# Swapping residues in a minibinder against a bacterial DUF4186 domain-containing protein

The target is a bacterial DUF4186 domain-containing protein.

Target sequence: MSTDWNAEEELKPLKLKCTSTDCKNDLHCFLQKQTRKMKPVNQFGNCRQCGAELVDWERVHKRDINDAKHTFEALKHEKFRHDYWHREIDQNALDHALRKGQIELRKAATHRIRKYVGEVHEMPDGKKRPYRDGQQTPYSGNSIFYAQHATACCCRKCIEYWHNIPQGRDLTNDEIAYLTDLVMLYIEEKLPNLTDQAQKVPRKSRQSPKSSSTEDKGGKSFDGN

Starting binder: QTAAEVKVPEKEMEALAKRFLDNPEILEKVINGQLDVDDKLPWLTVEDAERLFDLIEKEARRQ

Modelled complex:
Amino acid sequence: MSTDWNAEEELKPLKLKCTSTDCKNDLHCFLQKQTRKMKPVNQFGNCRQCGAELVDWERVHKRDINDAKHTFEALKHEKFRHDYWHREIDQNALDHALRKGQIELRKAATHRIRKYVGEVHEMPDGKKRPYRDGQQTPYSGNSIFYAQHATACCCRKCIEYWHNIPQGRDLTNDEIAYLTDLVMLYIEEKLPNLTDQAQKVPRKSRQSPKSSSTEDKGGKSFDGN
Amino acid sequence: QTAAEVKVPEKEMEALAKRFLDNPEILEKVINGQLDVDDKLPWLTVEDAERLFDLIEKEARRQ
């Protein structure tokens, strides 16, 4: 019934900021800067660093799940998202997905988006923010976290400029469903052999979990002691 | 075979909650939303993870 856990293993430093760019290699950030002289009408637009026009925002903002391939190609023009699309999913994240299976993993993704991203509450300053506003979606350890960062479902600011869903209110059920579908499409692409039902994943001893995983995982092991 | 098929009994829920309550650093992260109970206990159904979070939050408020 119980399992061991170690909170420290989830918090490895991420060298990449969400607004990082590498425009010479065609990797950008489309979140607009706000300055005293320049207050852009929209939070989305051309690359904030070099001005490259690479995203059909009208098309992306329709939130058409049947057009998700287009949206994913657009997301890959951001350096942060591109990294997550090419980053290998770590062993803890793979084990979590295997223990859930795809059916329960979809329920878990819906739950996460609703509870940790979608619901707002009134703060002491009178503003309405997500329950965990200003707290980063974790960077690793769960395939849903990878998916959220890759598909811009990780925070309300990202959801607003990428998916045209305003901050300051609860997400609607239709919005949650759309974002969940994006998350699960990422997971299906990255973990194409995930079965519908949960699988047994042997628990590691206190020393090393990697020896209990399947040999064919391409992920790096982040063994705890 | 798969733990997701069985509702966790109340007494087991209380024991699980106590493990979080006995670790102040982890408890703070759970209450603040930095740790998702469902993430750490993947054999729980989402419904049981929500039950566990509610119990943890209720008991933490008593302290």

All structures and outcomes here are computed by a prediction model, not measured, and real binding may differ.

## Round 1: I to L at position 31

The binder's I31, in helix 2, only grazes target R132. Predicted binding is improved, and this becomes the working design. L31 makes no lasting contact itself, but the binder resettles: its L16 meets target M1, and its L35 backbone hydrogen-bonds to target Y116. The benefit is probably indirect.

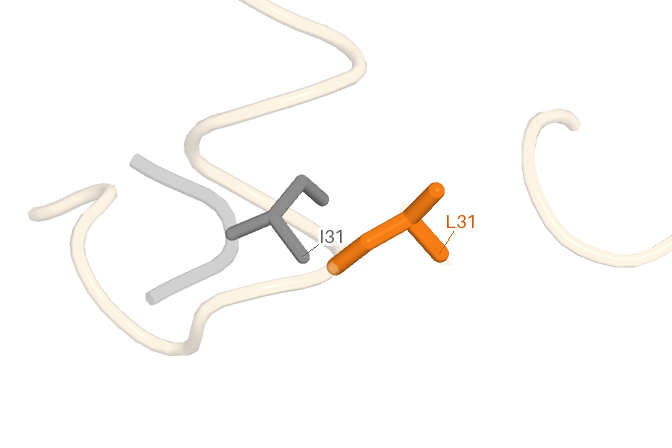
I to L at 31, old side chain gray and new orange, with no target residue (blue in other close-ups) near enough to draw. These views use one predicted model apiece and draw its polar contacts as dashes; the discussion ignores those that don't recur across predictions.

## Round 2: R to E at 19, L to I at 35, D to E at 38

Binder R19 now has no stable partner, L35 bonds to target Y116, and D38 has a backbone hydrogen bond with target H96 and a salt bridge to K100. The predicted loss is large. The model cannot place this variant reliably, and no single swap can be blamed.

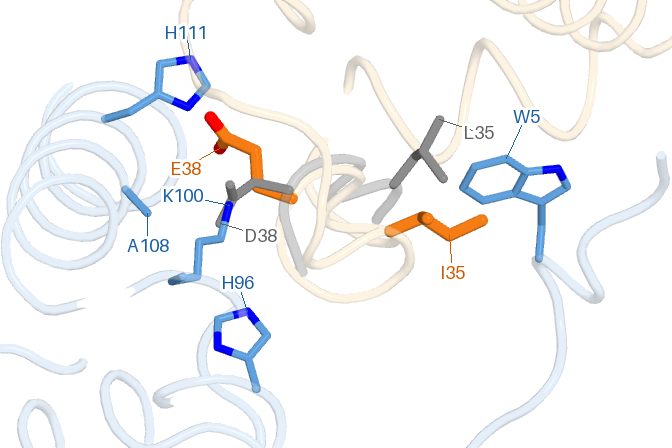
D to E at 38 and L to I at 35, with target W5, H96, K100 and H111.

## Round 3: Q to Y at 34, D to E at 38, P to G at 42

In the binder's loop, Q34 rests against target R132, D38 holds H96 and K100, and P42 lies against H96, R99 and K100. The predicted gain is large, and all three swaps enter the working design.

Y34 stays against R132. The longer E38 still bonds to H96 and K100, and now also lies along K100 and H111. G42 makes a backbone hydrogen bond with K100. As the binder moves, its D36 trades a salt bridge with target R112 for a hydrogen bond to H111, its V46 reaches target E104, and the round 1 links to M1 and Y116 go. Glycine's freedom and glutamate's reach may seat the loop better, but the credit cannot be divided. Evidently E38 can be accommodated, despite round 2.

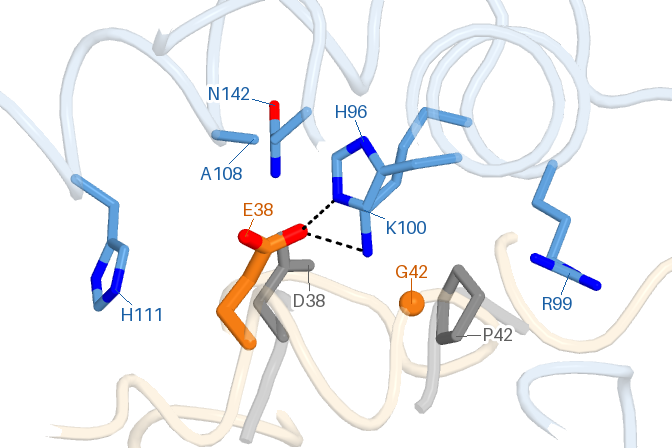
D to E at 38 and P to G at 42, with target H96, R99, K100 and H111.

## Round 4: L to A at 16, D to R at 39, E to P at 50

Binder L16 has no regular partner, D39 hydrogen-bonds to target N142 and touches F145, and E50 hydrogen-bonds to target H111. By the model, the variant is much less likely to bind, and its position is uncertain. Reversing the charge at 39 and putting proline in helix 3 are both plausible causes.

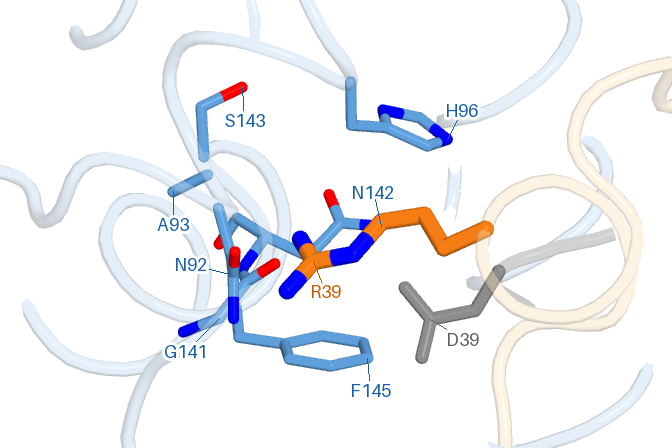
D to R at 39, overlaid on the earlier pose, with target H96, N142 and F145.

## Round 5: E to D at 12, R to A at 19, E to F at 38

Binder E12 has no lasting contact, R19 brushes target W5, and E38 engages target H96, K100 and H111. Predicted binding is sharply reduced, and no dependable arrangement emerges. Phenylalanine cannot form the K100 salt bridge, though the other swaps may contribute.

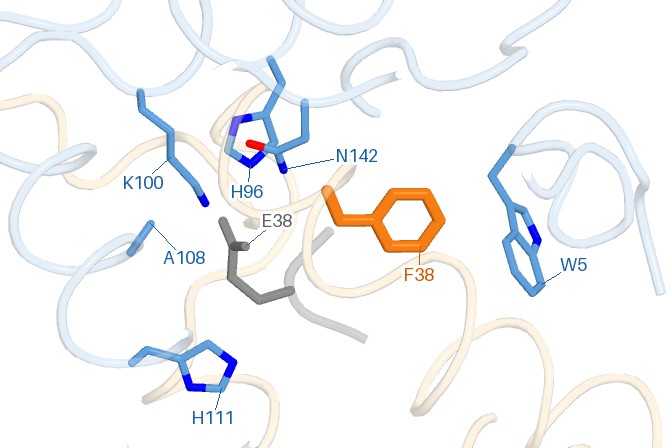
E to F at 38, overlaid on the earlier pose, with target H96, K100 and H111.

## Round 6: E to L at position 50

Binder E50 hydrogen-bonds to target H111. Replacing it gives a predicted loss. L50 only skims the histidine, and binder V46 no longer lies against target E104. Without a polar tip, the side chain probably holds helix 3 in place less well.

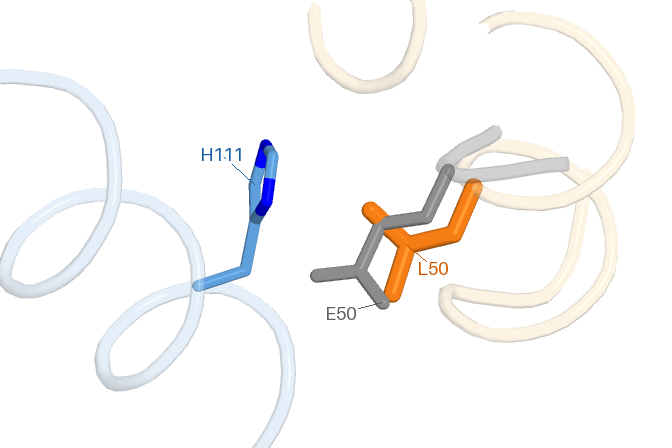
E to L at 50, with target H111.

## Round 7: F to Q at position 20

Binder F20, in helix 1, sits against target W5. The variant is less likely to bind, by the model. Q20 still touches W5 and even hydrogen-bonds to it, but the binder moves, and its D36 leaves target H111 for R112. The new bond apparently does not make up for the aromatic ring.

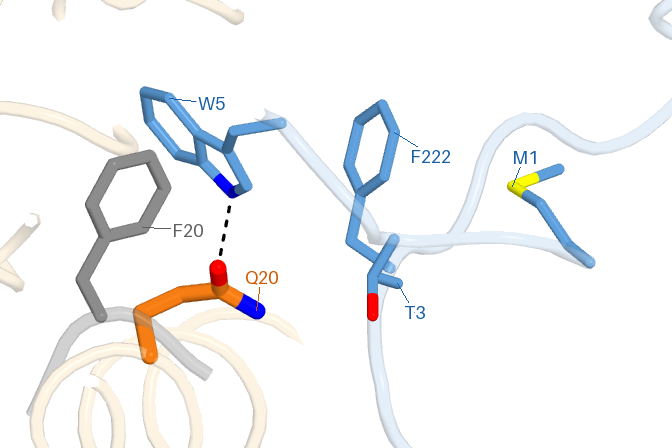
F to Q at 20, with target M1, T3 and W5.

## Round 8: R to W at position 19

Binder R19 makes only glancing contact with target W5. Predicted binding is greatly reduced. W19 does lie against W5, but the binder is displaced: D36 switches from target H111 to R112, and E38 stops lying along K100 and H111. The added contact seems to come at the loop's expense.

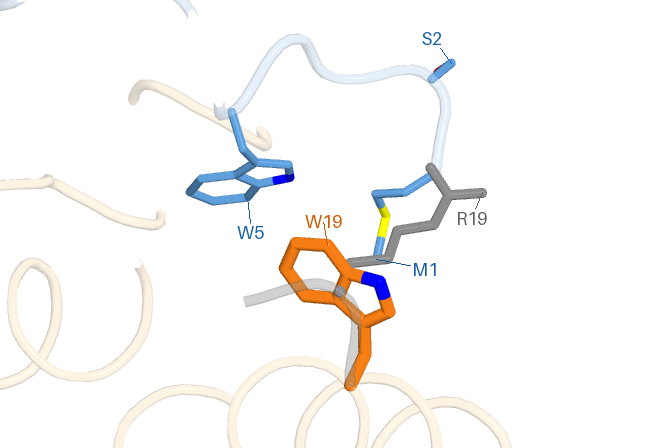
R to W at 19, with target M1, S2 and W5.

## Round 9: K to L at 40, W to Y at 43, E to K at 50

Binder K40 leans on target W5, W43 grazes R99, and E50 bonds to H111. The result is a large predicted loss, with no trustworthy placement. Lysine at 50 may be unwelcome near the target's K107 and K115, but its effect is not isolated.

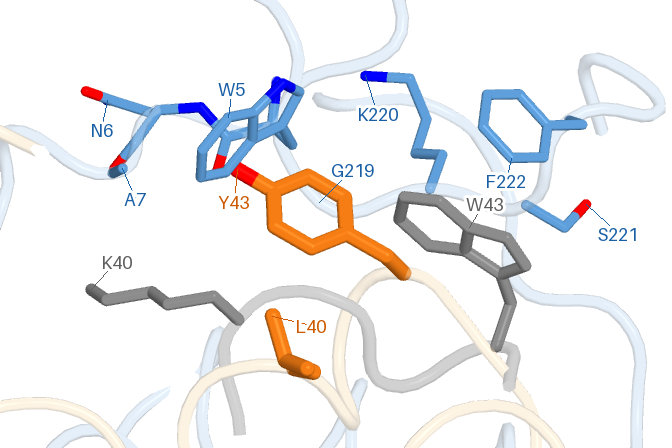
W to Y at 43 and K to L at 40, overlaid on the earlier pose, with target W5, N6 and A7.

## Round 10: R to Y at position 19

The working design still has R19 brushing target W5. With tyrosine, the model finds binding far less likely. Y19 settles against W5, binder D36 again leaves target H111 for R112, and E38 lies less closely along K100. Both aromatics seem to draw the binder out of its favored position. Every variant lacking R19 has fared badly, so the arginine may matter in ways its contacts do not show.

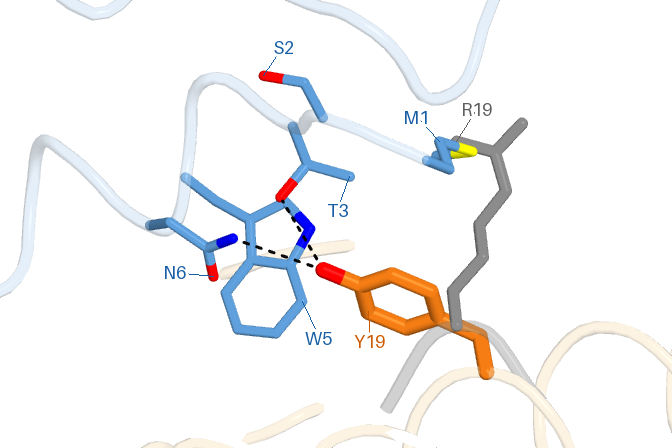
R to Y at 19, with target T3, W5 and N6.

## Round 11: E to N at position 50

Binder E50 supplies helix 3's hydrogen bond to target H111. Predicted binding is heavily reduced, and the model cannot settle on a complex. Since leucine also lost ground, the site probably wants glutamate's reach and charge. Asparagine is shorter and also a poorer helix former, which may explain the larger drop.

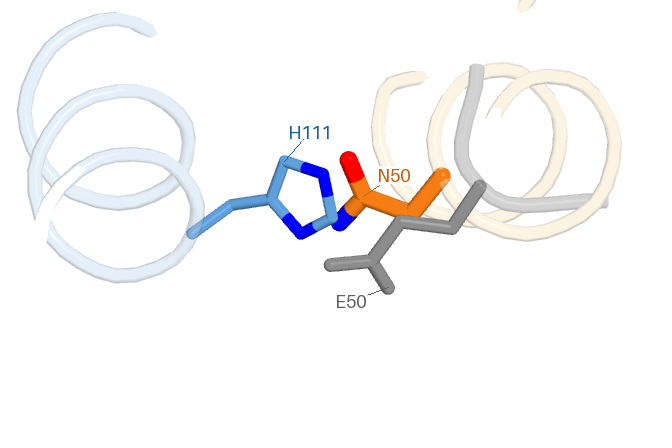
E to N at 50, with target H111.

## Round 12: E to Q at 5, L to H at 35, L to S at 41

Binder E5 has no consistent partner, L35 skims target Y116, and L41 nestles against target W5. Together the swaps bring a large predicted loss and an unresolved binding position. Serine removes hydrophobic surface beside W5, which is one possible cause.

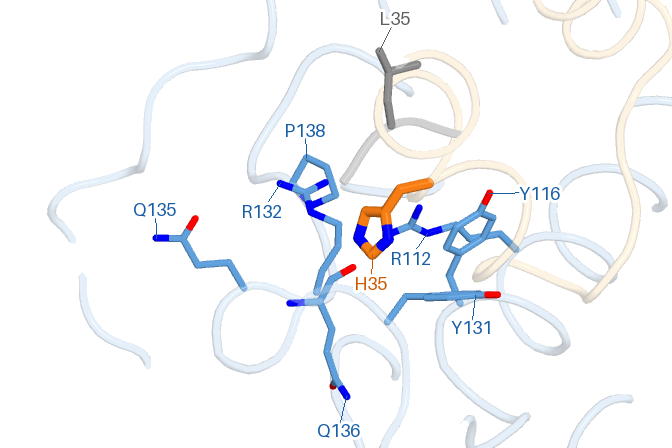
L to H at 35, overlaid on the earlier pose, with target R112, Y116 and R132.

## Round 13: Y to E at position 34

Binder Y34 rests against target R132. This variant is far less likely to bind, by the model, and has no reliable placement. Glutamate might seem a natural partner for arginine, but neutral glutamine and tyrosine both held this contact. Negative charge may be unwelcome with target E10 nearby.

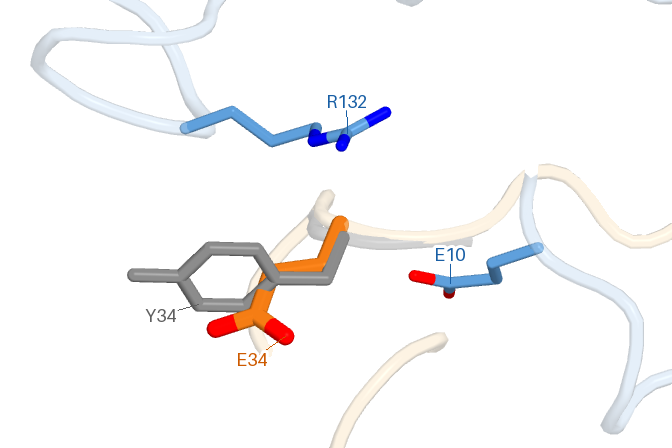
Y to E at 34, with target E10 and R132.

## Round 14: K to R at position 29

Binder K29, in helix 2, lightly touches target E10. Predicted binding is essentially unchanged, and the working design keeps lysine. R29 grazes target N6 instead, suggesting a peripheral site where either basic residue serves.

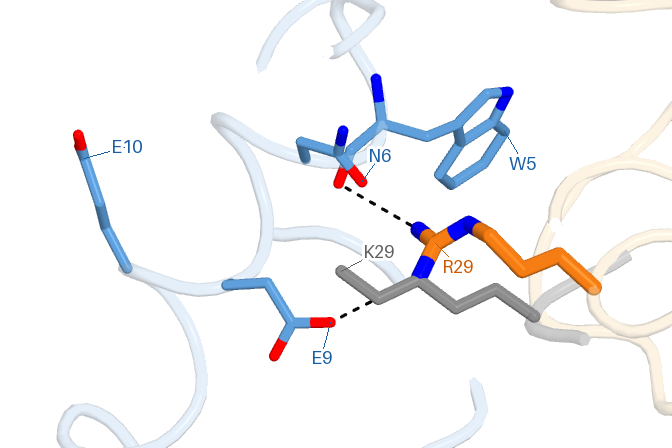
K to R at 29, with target N6, E9 and E10.

## Round 15: L to Y at position 44

Binder L44 makes a backbone hydrogen bond with target K100. The swap produces a large predicted loss. Y44 keeps that bond, but binder E38 no longer lies along K100, and D36 picks up target R112. The bulkier ring may distort the loop, though the contacts hardly account for so large a drop.

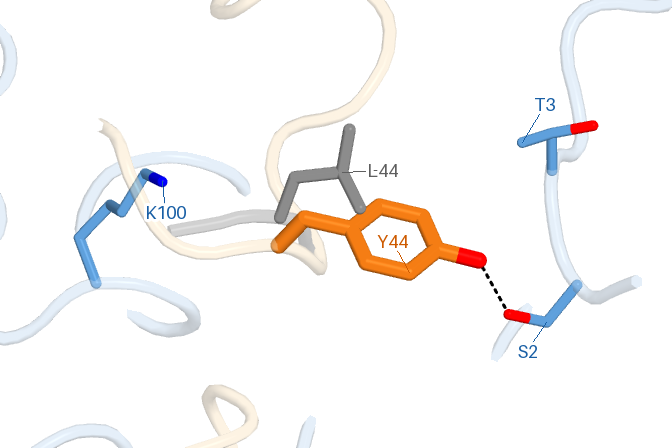
L to Y at 44, with target S2, T3 and K100.

## Round 16: T to S at 2, V to N at 46, E to T at 50

Binder T2 brushes target K200, and E50 bonds to H111. Binder V46 fits against target E104, K107, A108 and H111, with a backbone hydrogen bond to E104. Predicted binding is strongly reduced, leaving the complex ill defined. Two anchors of helix 3 change at once, and either could be responsible.

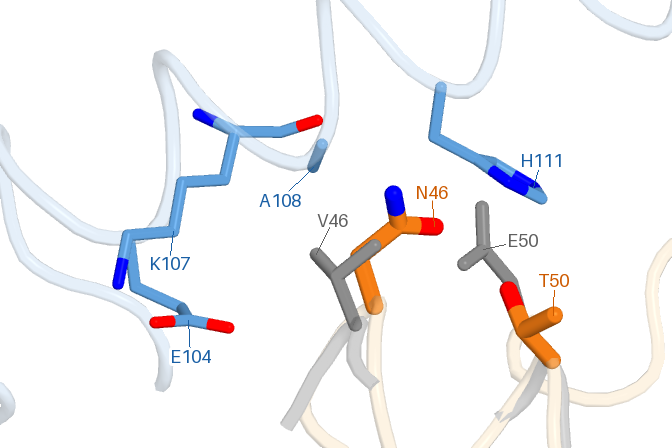
V to N at 46 and E to T at 50, overlaid on the earlier pose, with target E104, K107, A108 and H111.

## Round 17: D to M at position 36

Binder D36 hydrogen-bonds to target H111 and touches Y116. Methionine brings a large predicted loss, and the model finds no convincing way to seat it. A neutral, hydrophobic side chain probably cannot replace a carboxylate beside H111 and R112.

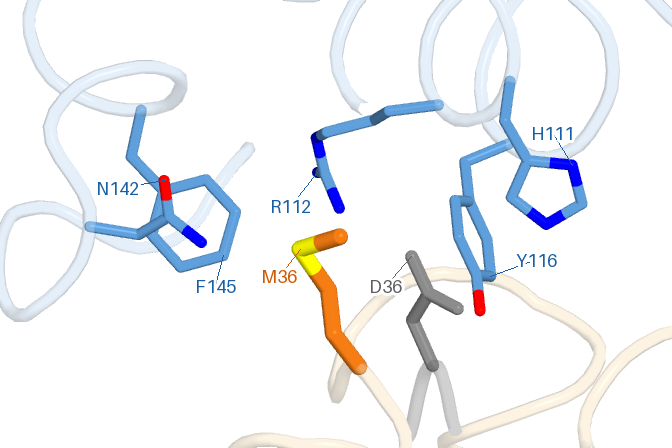
D to M at 36, with target H111, R112 and Y116.

## What this target wants from a binder

The best design is the one from round 3, carrying L31, Y34, E38 and G42. It is confidently placed and, by the model, much more likely to bind than the starting binder.

Final binder: QTAAEVKVPEKEMEALAKRFLDNPEILEKVLNGYLDVEDKLGWLTVEDAERLFDLIEKEARRQ

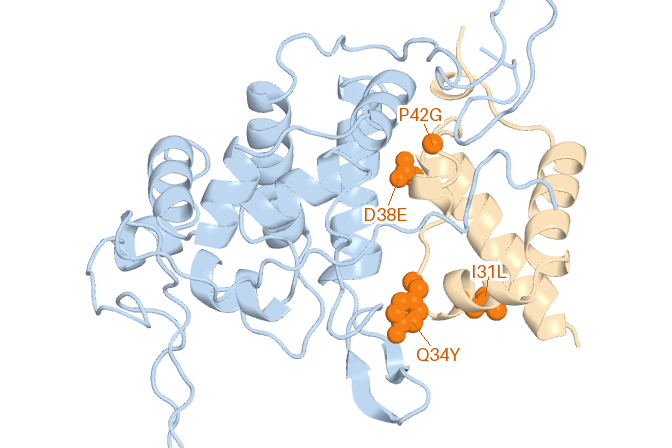
The final complex, target pale blue and binder pale orange, with side chains that differ from the start as orange spheres.

The predictions favor acidic side chains facing the target's histidines and lysines: binder D36 and E50 at H111, and E38 at H96 and K100. Single swaps support this at 36 and 50, while the case for 38 rests on contacts and combined swaps. Binder D39 adds a hydrogen bond to target N142.

The favored loop has G42 and L44 bonding through the backbone to target K100, and neutral Y34 against R132. In helix 3, the binder's small hydrophobic V46 fits by target A108, and F53 rests against K115. Target W5 is met by the nonpolar surfaces of binder F20, I26, K40 and L41.

The predictions argue against aromatics at binder positions 19 and 44, glutamine at 20, glutamate at 34, and removing the acids at 36 or 50. Extra contact with target W5 is no guarantee of a predicted gain, and neither is a salt bridge from binder D36 to target R112. Both appear in weaker-ranked designs where the loop has loosened its hold on target H111 or K100.